Sequence changes in a minibinder against Flowering-promoting factor 1-like protein 2

Target, Flowering-promoting factor 1-like protein 2 from malvids (possibly a single domain): MSTRRSKVLVYLPTNQVISSYSVLEQILKGLGWERYSGVPDLLQYHKHSSNDLISLPRDFSRFNSVYMYDIVVKNPNVFHVRDM

Starting minibinder: DSDEIRIKLIKLFSKLEDVFFEVSENNNDKELAKEIENLILKVLDIMEEVASDPFQQKHIKDLKQRVKIELGEEIENQ

Every structure and binding outcome described here was predicted by computation, and none was measured.

1. With S52→I, predicted binding came out about equal to that of the parent sequence, meaning the best design so far, here the starting one. Position 52 lay in a binder loop, where neither serine nor isoleucine made lasting contact with the target. The added hydrophobic surface apparently had no partner, and the change was not kept.

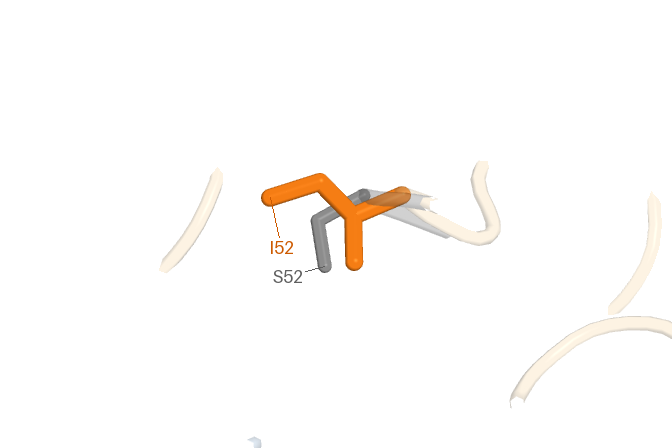
Close-up of S52→I, with the old side chain gray and the new one orange; target residues, blue in these views, are too distant to appear. In every panel, a dashed line is a polar contact in that particular model; the description keeps to bonds found in a majority of the models.

2. Predicted affinity following S14→N, with the parent sequence as reference, was maintained. In helix 1, serine only grazed target R62, whereas the longer asparagine packed against it. This added contact between polar side chains seemed to be worth little, and serine stayed.

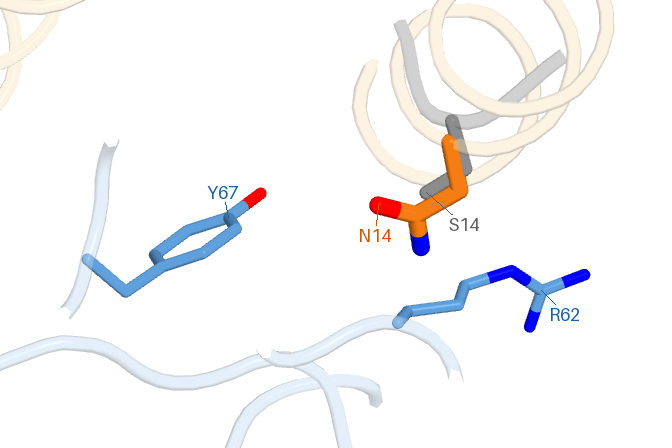
S14→N, with target R62 and Y67.

3. E25→S + D62→P, compared with the parent sequence, was predicted to reduce affinity. No reliable binding pose emerged. Binder E25, in helix 1, had scarcely reached target R4, but binder D62, in helix 3, had formed a salt bridge with target K74, despite the like charges of target D52 and D70 nearby. Proline removes that bridge and tends to break helices, making it the likelier cause, although the changes were not separated. Both were discarded.

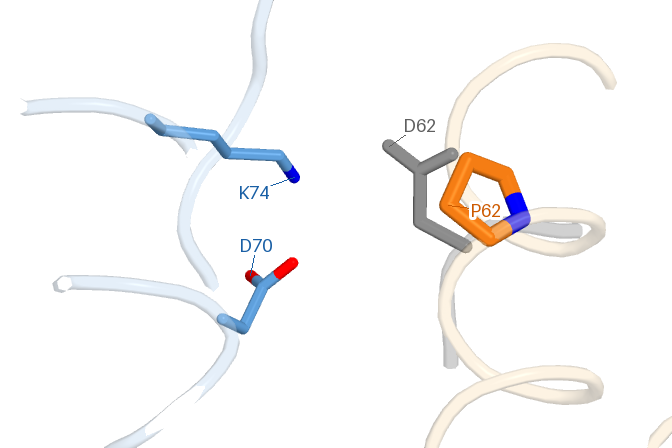
D62→P, overlaid on the earlier design's pose, with target D70 and K74.

4. Modelled binding after L63→Y was about the same. Leucine in helix 3 had lightly brushed V66 and Y67 on a target helix. Tyrosine packed against both and hydrogen-bonded to Y67, so there was room for a larger residue, but the contacts did not explain why nothing was gained. The parent sequence was retained.

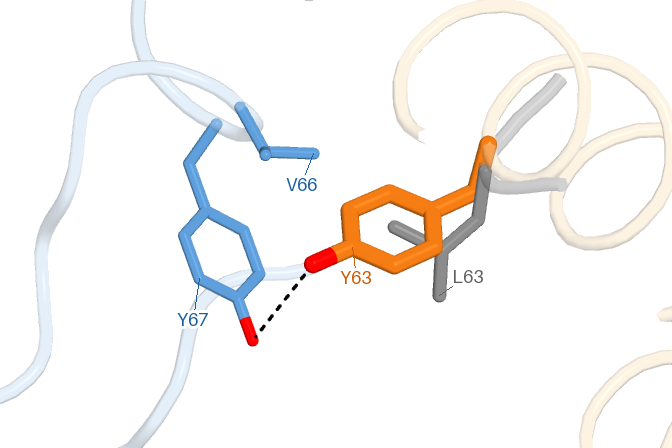
L63→Y, with target V66 and Y67.

5. Judged against the parent sequence, E25→N made no appreciable difference to predicted binding. Asparagine, like glutamate, only skimmed target R4. The negative charge at this peripheral site therefore appeared dispensable, and the change was not adopted.

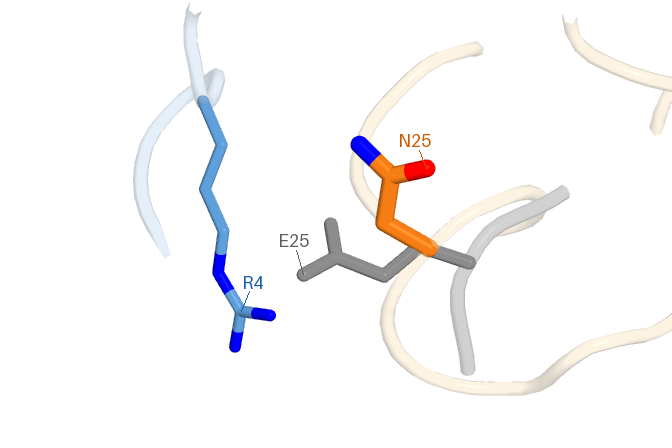
E25→N, with target R4.

6. With K11→Y + F55→S, predicted binding came out weaker than for the parent sequence. The variant could not be placed on the target with confidence. Binder K11, in helix 1, had been in marginal contact with target D41, while F55, in helix 3, had packed against target strand residues N51 and L53. Serine is too small and polar to reproduce that packing, but replacing a lysine near an acidic residue may also have mattered. Neither change was kept.

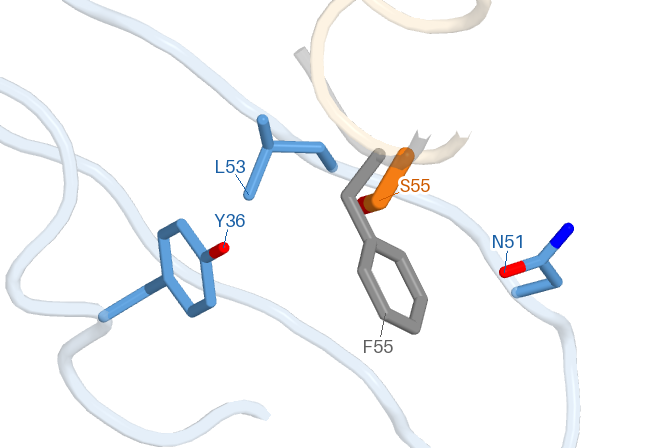
F55→S, overlaid on the earlier design's pose, with target Y36, N51 and L53.

7. Predicted affinity following F55→A + L71→I decreased relative to the parent sequence. Again there was no dependable pose. Alanine removed the ring that had rested on target N51 and L53, and isoleucine altered the shape of a helix 3 side chain that had packed on target V66. Together with variant 6, this suggested that binder position 55 needed some bulk, though both variants carried a second change. The pair was rejected.

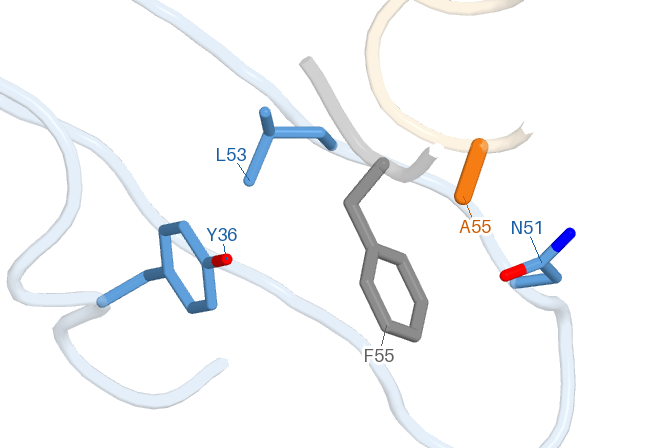
F55→A, overlaid on the earlier design's pose, with target Y36, N51 and L53.

8. E17→R was predicted to bind less well than the parent sequence. The glutamate in helix 1 had hydrogen-bonded to target N64 and Y67 and packed against Y67. Arginine, which gave no trustworthy pose, reverses the charge and offers hydrogen-bond donors in place of acceptors, so it probably could not maintain those bonds. Glutamate was retained.

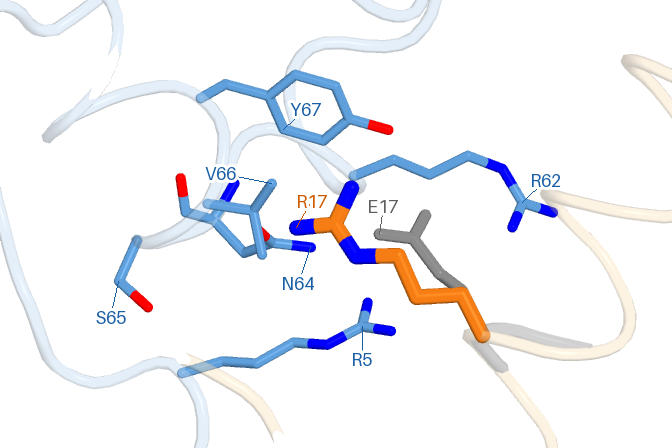
E17→R, overlaid on the earlier design's pose, with target residues including R62, N64 and Y67.

9. Computed binding after Q56→D was weaker, and the variant was dropped. Glutamine in helix 3 had made only glancing contacts with target Y36, G38, Q44 and L53, too faint to account for the loss of a well-defined pose. A charge may be poorly tolerated beside this partly nonpolar surface, and aspartate also favors helices less than glutamine does.

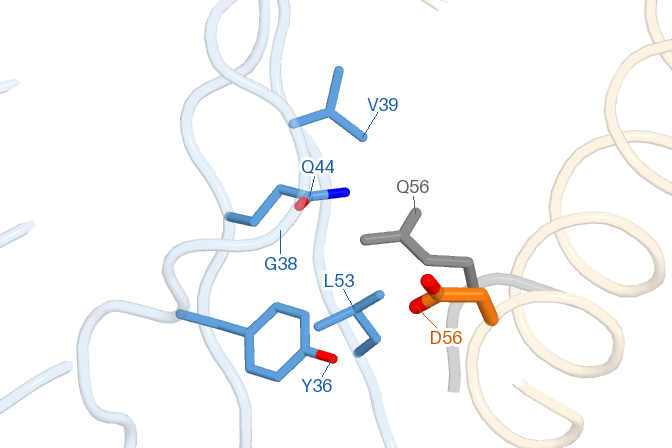
Q56→D, overlaid on the earlier design's pose, with target Y36, G38, V39, Q44 and L53.

10. Judged against the parent sequence, E17→D conferred diminished binding in the prediction. Aspartate preserved the negative charge, yet the pose became uncertain. Being one methylene group shorter, it may have been unable to reach target N64 and Y67 as glutamate did. Charge alone seemed insufficient, and the change was set aside.

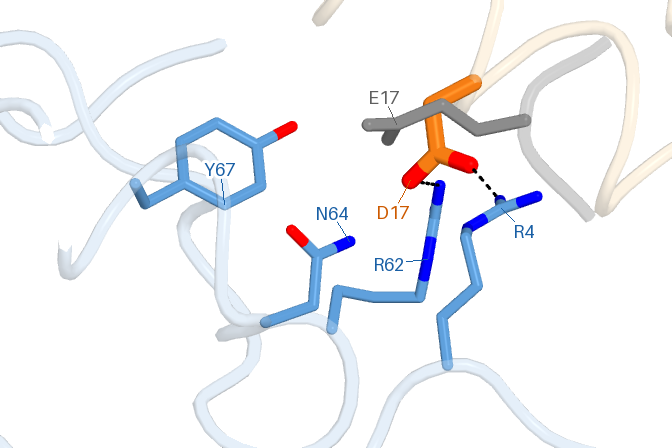
E17→D, with target R4, R62, N64 and Y67.

11. With E17→Y, predicted binding came out weaker than for the parent sequence. Tyrosine can in principle both pack and hydrogen-bond against target Y67, but no convincing pose was found. Since basic, shorter acidic and aromatic replacements had all fared worse, the site appeared to need both the reach and the carboxylate of glutamate, which stayed.

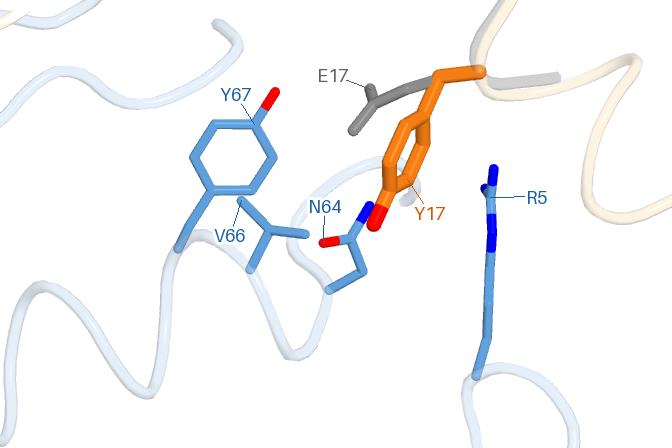
E17→Y, overlaid on the earlier design's pose, with target R5, N64, V66 and Y67.

12. Predicted affinity following F55→Y remained near that of the parent sequence. Tyrosine kept the packing on target N51 and L53 and also reached Y36 and H46. One aromatic ring could apparently stand in for the other, but the broader contact brought no benefit, and the change was not taken forward.

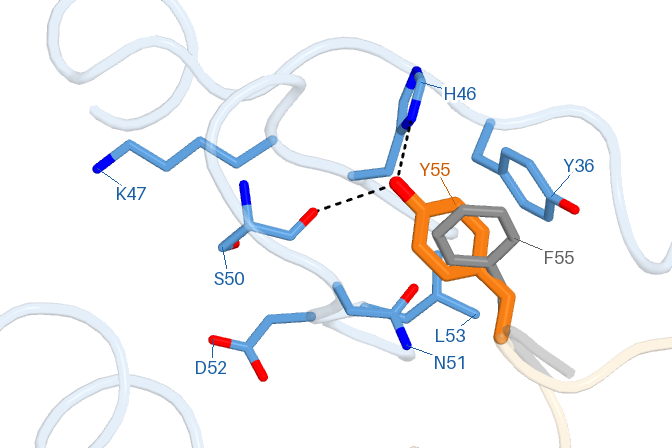
F55→Y, with target residues including Y36, H46, N51 and L53.

13. I7→S, compared with the parent sequence, was predicted to enhance affinity. Isoleucine in helix 1 had packed on target P40. Serine instead hydrogen-bonded to the neighboring loop residue D41, and binder I10 gained packing against D41 as well. A small hydroxyl group plausibly suited this acidic loop and let the helix settle against it. This variant became the parent sequence.

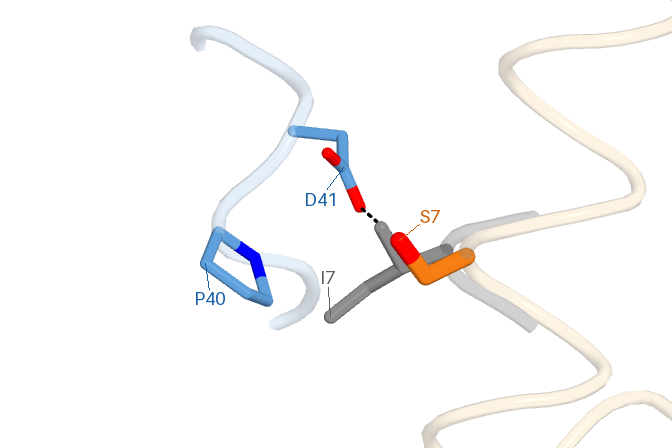
I7→S, with target P40 and D41.

14. Predicted binding after F55→L was much stronger. In the new parent sequence, phenylalanine packed on target Y36, H46, N51, D52 and L53, and leucine kept all of these except D52. Further along helix 3, binder H59 gained packing on target I54, and binder D62 on target K74. The smaller hydrophobic side chain may have filled the site while allowing the helix to seat more closely. The change was carried forward with S7.

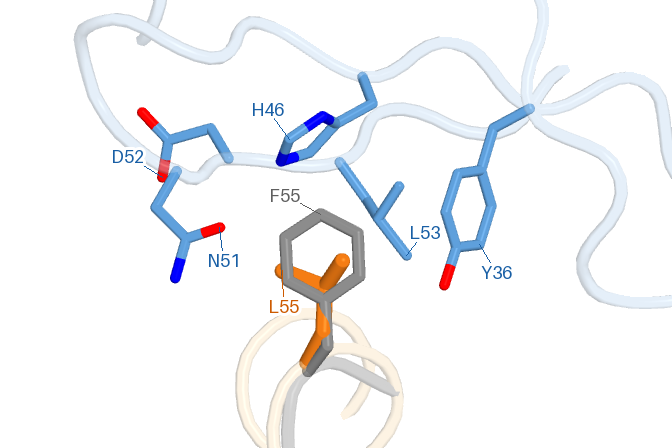
F55→L, with target Y36, H46, N51, D52 and L53.

15. Judged against the parent sequence, H59→N conferred greatly diminished binding in the model. Histidine in helix 3 had packed along target strand residues L53, I54 and S55, hydrogen-bonding to S55 and to the backbone of L53. Asparagine held no lasting contact. Binder I10 also lost its packing on target V39, and binder D62 no longer lay near target D52, suggesting a wider shift. The histidine ring, combining a flat surface with polar nitrogens, seemed to anchor the binder, and it was retained.

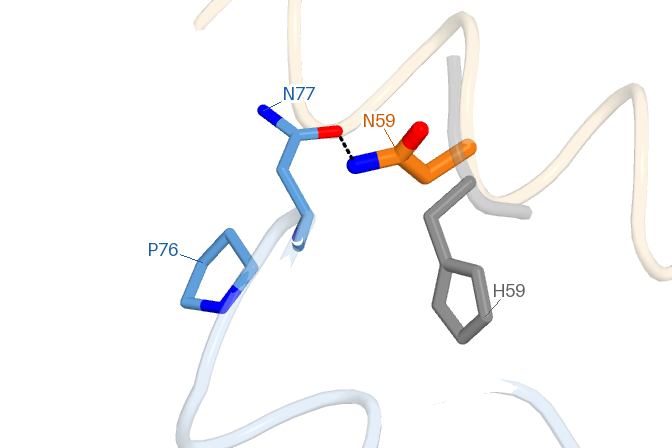
H59→N, with the old binder overlaid on the new pose and target P76 and N77 drawn.

16. With L55→Y, predicted binding came out far weaker than for the parent sequence. Tyrosine still packed on target Y36, N51 and L53 but lost H46. Binder K58 gained packing on target N51, while binder H59 lost the contact with target I54 that had arrived with leucine. This agreed with variant 12: tyrosine had matched phenylalanine, and both rings now appeared too bulky for the best fit. Leucine stayed.

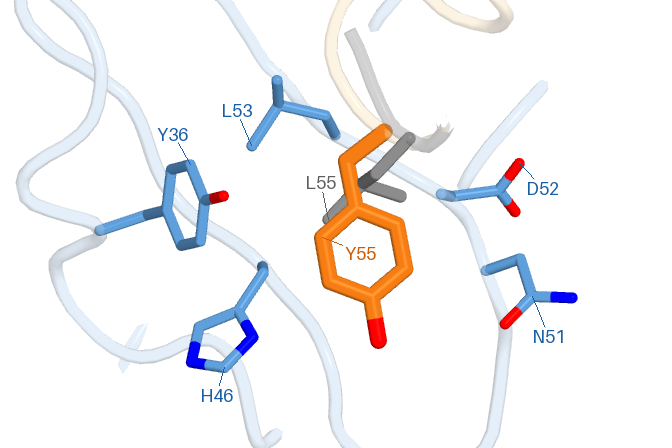
L55→Y, with target Y36, H46, N51, D52 and L53.

17. Predicted affinity following S14→L + L63→M, with the parent sequence as reference, increased. In helix 1, leucine replaced a faint contact with target R62 by packing on target L42. In helix 3, methionine packed on target V66 and Y67, where the former leucine had only grazed V66. Binder K11 also gained a salt bridge with target D41, although binder K15 came near the like charge of target R62. Better hydrophobic contact was a plausible explanation, but neither change was tested alone. Both entered the parent sequence.

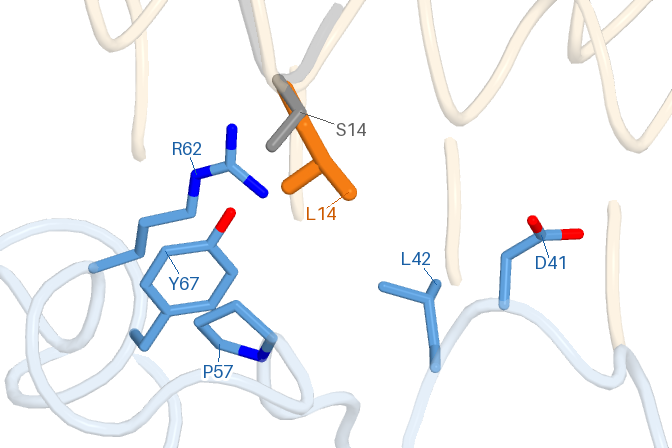
S14→L, with target D41, L42, P57, R62 and Y67.

18. E25→D, compared with the parent sequence, was predicted to preserve affinity. Glutamate had just reached target R4, and aspartate made similarly faint contact with target S2 and R4. Binder K58 lost a hydrogen bond to the backbone of target N51 without evident cost. As in variant 5, position 25 seemed to matter little, and the change was not kept.

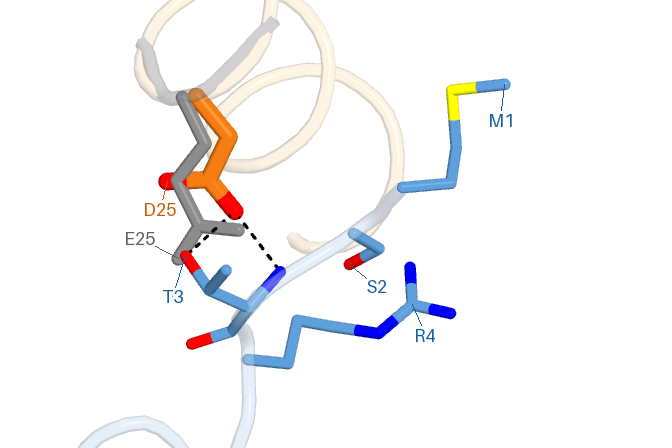
E25→D, with target M1, S2, T3 and R4.

The best design overall was variant 17, which carried I7→S + S14→L + F55→L + L63→M. It had a confidently modelled interface and was predicted to bind far better than the starting design.

Final minibinder: DSDEIRSKLIKLFLKLEDVFFEVSENNNDKELAKEIENLILKVLDIMEEVASDPLQQKHIKDMKQRVKIELGEEIENQ

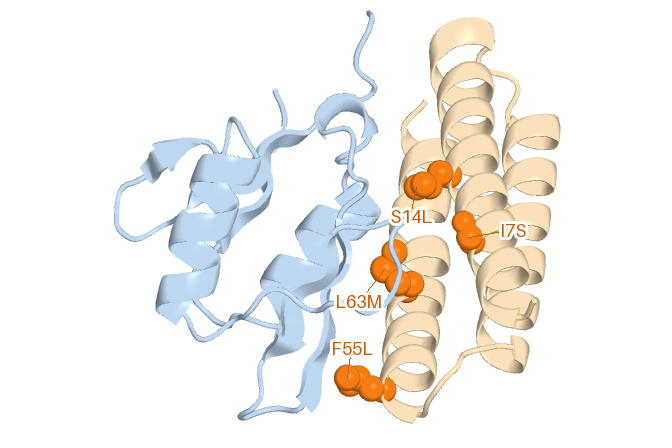
The whole final complex, with the target pale blue, the binder pale orange and the side chains that differ from the start as orange spheres.

The predictions favored a binder that met this target with helices 1 and 3. On helix 3, the clearest preferences were a medium-sized hydrophobic residue, leucine, at position 55 against target Y36, H46, N51 and L53, and histidine at 59 to pack and hydrogen-bond along the target strand from L53 to S55. Glutamine was preferred to aspartate at 56 and hydrogen-bonded to target Q44 in the final model. Binder K58 and D62 paired with target D52 and K74, respectively, while binder M63, R66, V67, E70 and L71 gathered around target V66, though their individual contributions were not established.

On helix 1, the predictions favored glutamate at 17 for hydrogen bonding to target Y67, and a small hydrogen-bond donor, serine, at 7 beside target D41. Leucine at 14, against target L42, was favored in combination with methionine at 63. Binder I10 added packing on the same target loop, and binder K11 and D18 formed salt bridges with target D41 and R62, respectively.

The predictions argued against aromatic rings in place of leucine at binder position 55, asparagine at 59, aspartate at 56, and arginine, aspartate or tyrosine at 17. Very small residues at 55 and proline at 62 also looked unfavorable, on the weaker evidence of paired changes. Single changes at positions 25 and 52 made little predicted difference, and extra contacts alone did not reliably improve a design.